# Substitutions in an antibody Fv against acylphosphatase

The binder, an antibody Fv, covered a surface of β-strands and adjoining loops on an acylphosphatase from the Terrabacteria group. This surface combined hydrophobic side chains, several arginines and a glycine-rich loop. Every structure and outcome described here was computed, and none was measured.

Target: MTETPQRLTAWVHGRVQGVGFRWWTRARALELGLVGHATNHVDGRVLVIAEGERAALERLLELLRSPGTPGEVNLVVDSWEPARGGLNGFVER

Starting design: VH: QITLKESGPTLVKPTQTLTLTCTVSGFSLTKYNVHWIRQPPGKALEWLGVITDYGNKDYNAAFMSRLTITKDNSKNQVVLTMNNMDPVDTATYYCARGYQGDDDDAYWGQGTLVTVSS VL: DIQMTQSPSSLSASVGDRVTITCKASQDIIIELAWYQQKPGKAPKLLIYDGRFRATGVPDRFSGSGYGTDFTFTISSLQPEDIATYFCQQYRKYPYTFGQGTKLEIK

Binder residues carry H: (heavy chain) or L: (light chain), while target residues have no prefix. Numbering is sequential along each chain.

## Step 1: H:lysine 31 to tryptophan, L:glutamate 32 to glutamine, L:arginine 52 to leucine, L:tyrosine 91 to tryptophan

As a result of these substitutions, predicted affinity fell sharply. Originally, L:Glu32 formed salt bridges with Arg7 and Arg84, while H:Lys31, L:Arg52 and L:Tyr91 hydrogen-bonded to Asn88, Asn40 and Arg84, respectively. The variant could not be placed reliably, and no single substitution could be blamed. The starting design remained the working design.

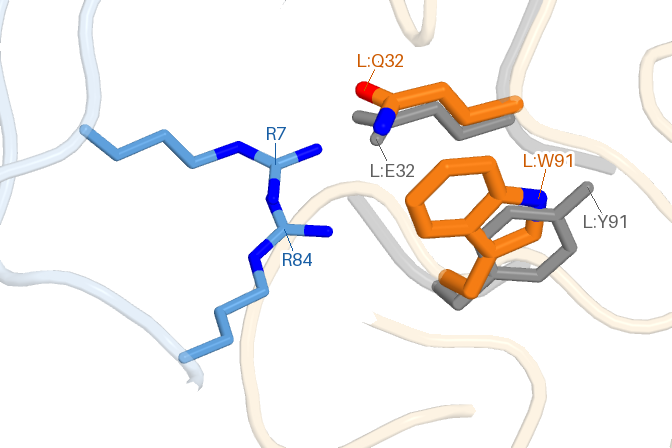
L:glutamate 32 to glutamine and L:tyrosine 91 to tryptophan, overlaid on the earlier pose near Arg7 and Arg84, with old side chains gray, new ones orange and target residues blue. These views use one predicted model apiece and draw its polar contacts as dashes; the text goes by what most predictions agree on, which may be fewer bonds.

## Step 2: H:lysine 31 to leucine, H:tyrosine 32 to leucine, H:aspartate 102 to tyrosine, L:arginine 92 to lysine

Against the working design, this combination was predicted to leave binding about unchanged, and it was dropped. Both leucines lost their predecessors' hydrogen bonds to Asn88. H:Tyr102 lay against Asn88, whereas the aspartate had touched Leu87, and L:Lys92 preserved a salt bridge to Glu81. Gains and losses may have cancelled.

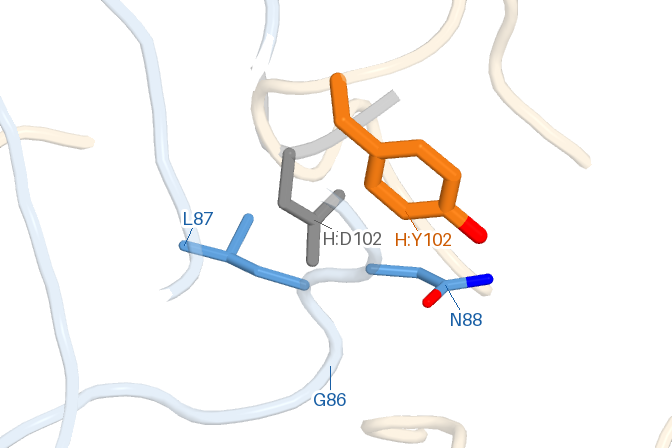
H:aspartate 102 to tyrosine near Gly86, Leu87 and Asn88, with the old binder overlaid on the new pose.

## Step 3: L:aspartate 50 to tyrosine

Introduced into the working design, this tyrosine produced a large loss in predicted binding and was rejected. L:Asp50, in CDR-L2, had formed a salt bridge with Arg93. The variant's position was uncertain, but replacing that complementary charge with a bulky ring plausibly caused the loss.

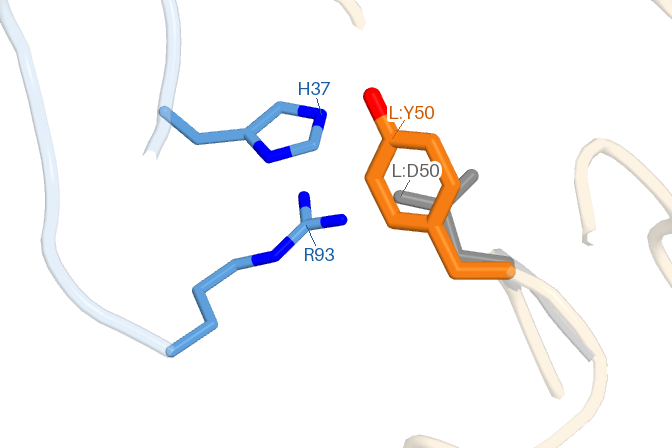
L:aspartate 50 to tyrosine, overlaid on the earlier pose near His37 and Arg93.

## Step 4: H:tyrosine 54 to asparagine

With H:Asn54 in place, the binder was predicted to outbind the working design, and it took over that role. The CDR-H2 tyrosine had rested against Pro5, whereas asparagine made no lasting contact. H:Tyr32 also lost its hydrogen bond to Asn88, so the contacts did not explain the gain.

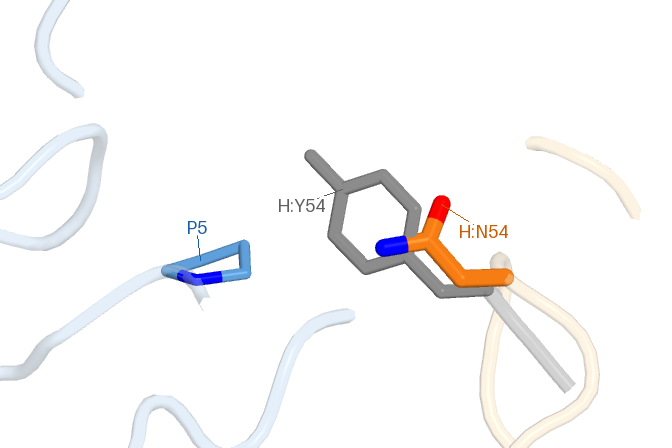
H:tyrosine 54 to asparagine near Pro5.

## Step 5: H:tyrosine 32 to histidine

After this substitution, computed affinity held, and tyrosine was retained. Its ring had leaned on Asn88, while histidine only grazed Gly86 and Asn88, suggesting that this CDR-H1 packing contributed little.

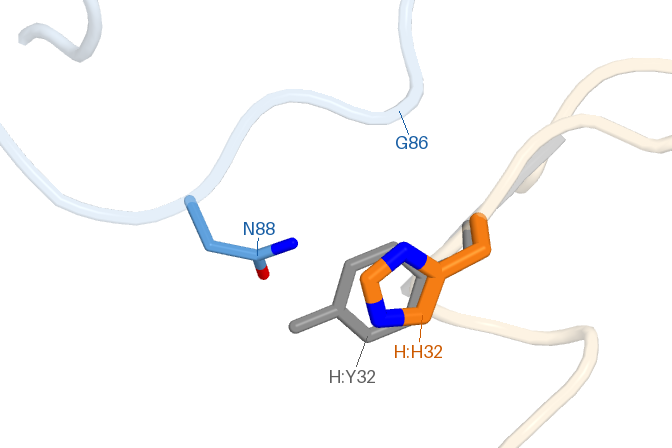
H:tyrosine 32 to histidine near Gly86 and Asn88.

## Step 6: H:asparagine 33 to glycine

Glycine here was predicted to make a far poorer binder than the working design and was discarded. H:Asn33 had hydrogen-bonded to the backbone of Arg84, Gly85 and Gly86, and no dependable complex emerged without it. Glycine-rich loops expose their backbone to polar partners, so the amide probably served as an anchor.

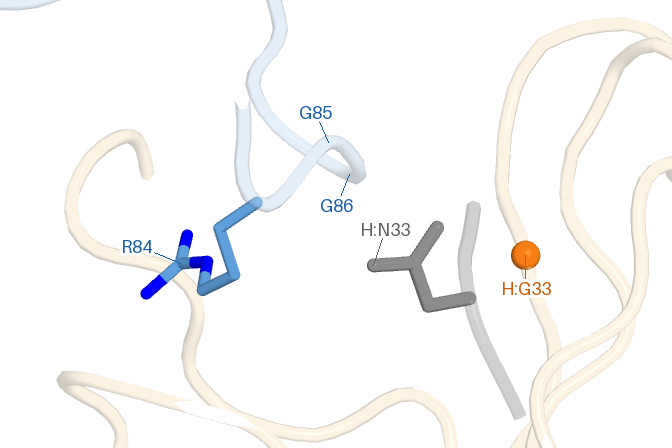
H:asparagine 33 to glycine near Arg84, Gly85 and Gly86.

## Step 7: H:tyrosine 99 to glutamine, H:glutamine 100 to valine, L:isoleucine 30 to leucine, L:arginine 92 to histidine

Introduced together, these substitutions produced a steep loss in modelled binding and were abandoned. H:Tyr99 had hydrogen-bonded to Arg93, H:Gln100 had touched Gly86, L:Ile30 had nestled against Trp11 and Leu47, and L:Arg92 had paired with Glu81. With no trustworthy placement for the variant, the cause remained unresolved.

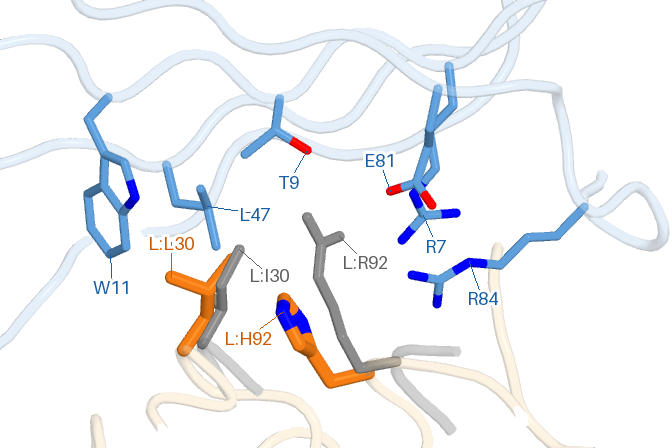
L:arginine 92 to histidine and L:isoleucine 30 to leucine near Trp11, Leu47, Glu81 and Arg84.

## Step 8: H:aspartate 102 to threonine

With H:Thr102 in place, the binder was predicted to outbind the working design by a wide margin, and the substitution was kept. The CDR-H3 aspartate had by now been resting against Asn88. Threonine fitted against Gly36 and Leu87 and hydrogen-bonded to the Asn88 backbone, although H:Gln100 loosened from Gly86. A methyl and a hydroxyl probably suited this partly nonpolar spot better than a carboxylate, which is costly to strip of water.

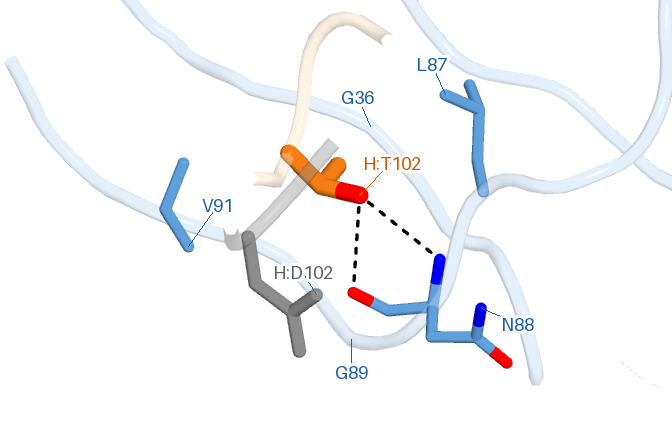
H:aspartate 102 to threonine near Gly36, Leu87 and Asn88.

## Step 9: L:tyrosine 94 to phenylalanine

Predicted affinity held when phenylalanine replaced this CDR-L3 tyrosine, so the working design stood. Tyrosine had only brushed Arg84; phenylalanine settled against it without evident benefit.

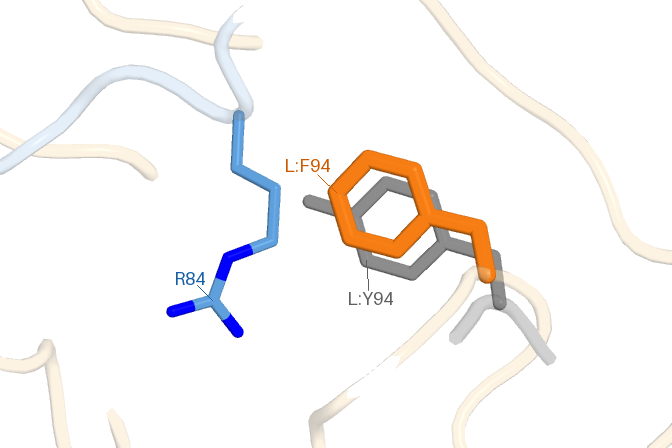
L:tyrosine 94 to phenylalanine near Arg84.

## Step 10: H:aspartate 53 to histidine

Against the working design, histidine was predicted to give a poorer binder and was set aside. H:Asp53, in CDR-H2, had touched Gly85 and hydrogen-bonded to the Gly86 backbone. Histidine kept only the Gly85 contact. H:Asn33 also lost its bond to Gly86 and L:Tyr67 left Val42, though H:Tyr32 regained its bond to Asn88. The ring may have disturbed a closely spaced polar network.

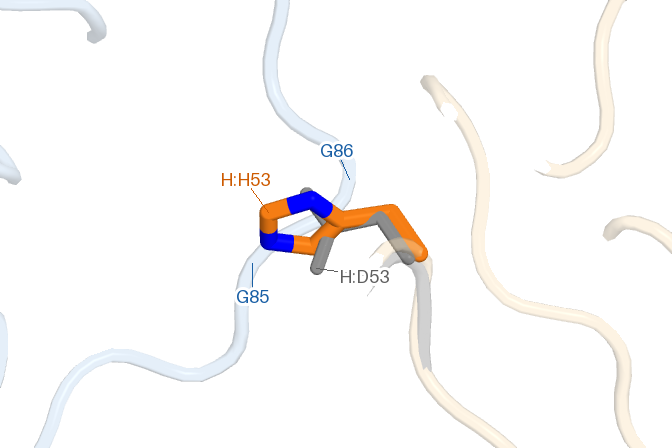
H:aspartate 53 to histidine near Gly85 and Gly86.

## Step 11: H:aspartate 53 to leucine

Placed in the working design, leucine produced a large loss in computed binding, so aspartate stayed. Contact with Gly85 survived, but the Gly86 bonds from this position and H:Asn33 vanished, as did the contact between L:Tyr67 and Val42. Leucine's wholly nonpolar side chain may have suited exposed backbone even less than histidine's.

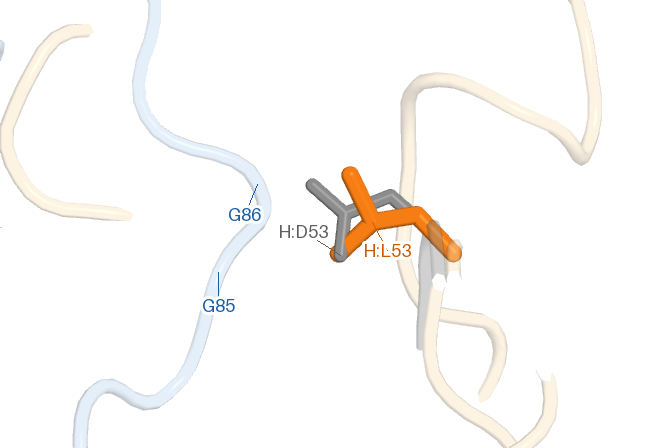
H:aspartate 53 to leucine near Gly85 and Gly86.

## Step 12: L:arginine 92 to histidine

With L:His92 in place, the modelled binder appeared to match the working design and was not adopted. The backbone hydrogen bond to Arg84 persisted. The salt bridge to Glu81 disappeared, but so did a positive charge close to Arg84, perhaps an even trade.

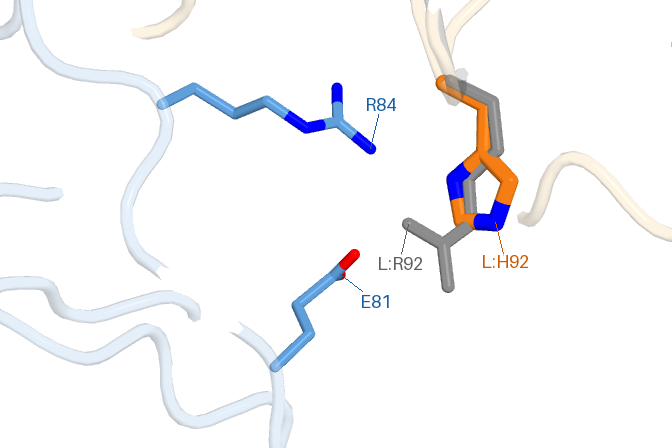
L:arginine 92 to histidine near Glu81 and Arg84.

## Step 13: L:phenylalanine 53 to asparagine

As a result of this CDR-L2 substitution, predicted affinity decreased, and phenylalanine stayed. Its ring had covered Thr39 and Arg93, whereas asparagine scarcely reached Arg93. A new backbone hydrogen bond from H:Asp103 to Arg93 apparently could not replace that broad packing surface.

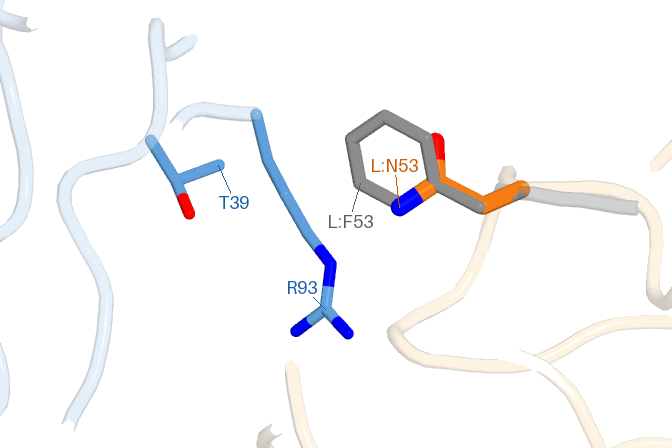
L:phenylalanine 53 to asparagine near Thr39 and Arg93.

## Step 14: H:aspartate 53 to asparagine, H:glycine 98 to leucine, H:glutamine 100 to glutamate, L:arginine 92 to glutamine

Against the working design, this set was predicted to yield a better binder, and all of it was carried forward. H:Asn53 gave up packing against Gly85 but preserved the Gly86 hydrogen bond. H:Leu98, like the glycine, made no persistent target contact, and H:Glu100 skimmed the glycine-rich loop much as glutamine had.

L:Gln92 kept the backbone bond to Arg84 while shedding both the Glu81 salt bridge and the like charge beside Arg84, against which L:Tyr94 now packed. Reduced repulsion may have helped, but no substitution could be credited individually.

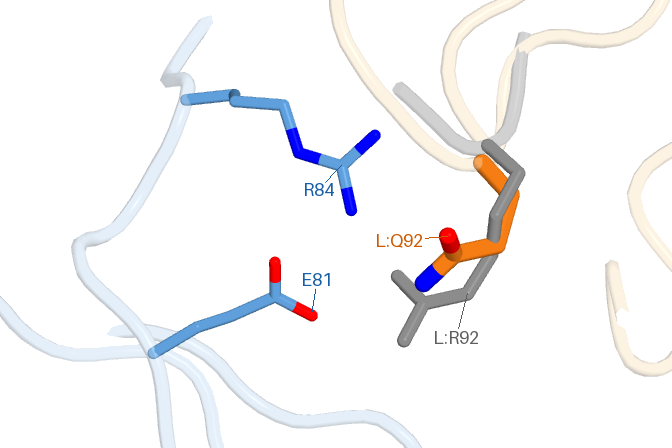
L:arginine 92 to glutamine near Glu81 and Arg84.

## Step 15: H:threonine 102 to asparagine

Introduced into the new working design, asparagine produced a loss in predicted binding and was rejected. It hydrogen-bonded to the backbone of Gly36, Asn88 and Gly89 and still touched Leu87, but lacked threonine's packing against Gly36. Framework residues L:Tyr49 and L:Tyr67 also lost their packing against Arg93 and Val42, respectively. Close fit seemingly mattered more here than extra hydrogen bonds.

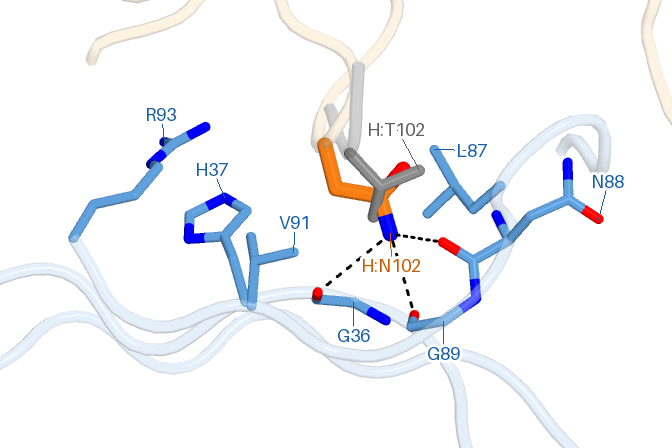
H:threonine 102 to asparagine near Gly36, Leu87, Asn88 and Gly89.

## Step 16: H:glutamate 100 to leucine

With H:Leu100 in place, the binder was predicted to underperform the working design, so glutamate remained. Where glutamate had only skimmed the loop, leucine pressed against Arg84 and Leu87. H:Thr102 gained packing against Asn88, but L:Tyr94 lost its hold on Arg84. Leucine may have competed with that tyrosine or removed a useful negative charge.

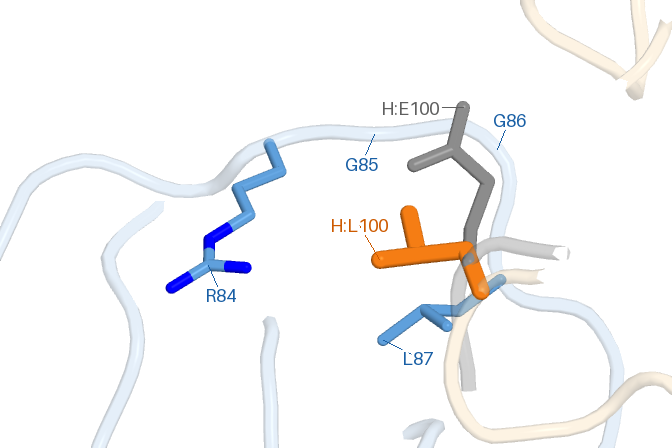
H:glutamate 100 to leucine near Arg84, Gly85, Gly86 and Leu87.

## The resulting design

The best design came from step 14 and was predicted to bind far better than the start. It carried H:Asn53, H:Asn54, H:Leu98, H:Glu100, H:Thr102 and L:Gln92.

Final design: VH: QITLKESGPTLVKPTQTLTLTCTVSGFSLTKYNVHWIRQPPGKALEWLGVITNNGNKDYNAAFMSRLTITKDNSKNQVVLTMNNMDPVDTATYYCARLYEGTDDDAYWGQGTLVTVSS VL: DIQMTQSPSSLSASVGDRVTITCKASQDIIIELAWYQQKPGKAPKLLIYDGRFRATGVPDRFSGSGYGTDFTFTISSLQPEDIATYFCQQYQKYPYTFGQGTKLEIK

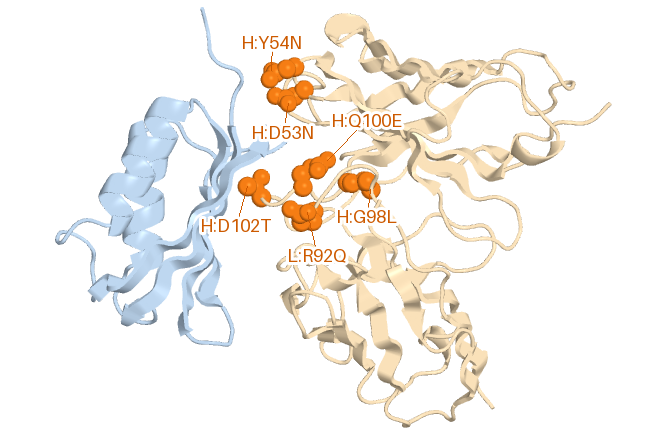
The final complex, with the target pale blue, the binder pale orange and side chains that differ from the start as orange spheres.

## What this target wants from a binder

Along the backbone from Arg84 to Gly86, the predictions favored compact hydrogen-bonding side chains: asparagine at H:33, and aspartate or asparagine at H:53. Beside Gly36 and Leu87, they favored a small, neutral threonine at H:102. Around Arg93, they favored a negative charge at L:50 and an aromatic ring at L:53. Asparagine was preferred to tyrosine at H:54, for unclear reasons.

Hydrophobic L:Ile30 against Trp11 and Leu47, acidic L:Glu32 beside Arg7, and H:Tyr99 bonded to Arg93 also belonged to the final interface, though none was tested alone. H:32, L:92 and L:94 tolerated the single substitutions tried.

The predictions argued against removing the H:33 side chain, placing histidine or leucine at H:53, or stripping Arg93 of its partners. They also disfavored asparagine at H:102 and leucine at H:100, even though each made new contacts with the target.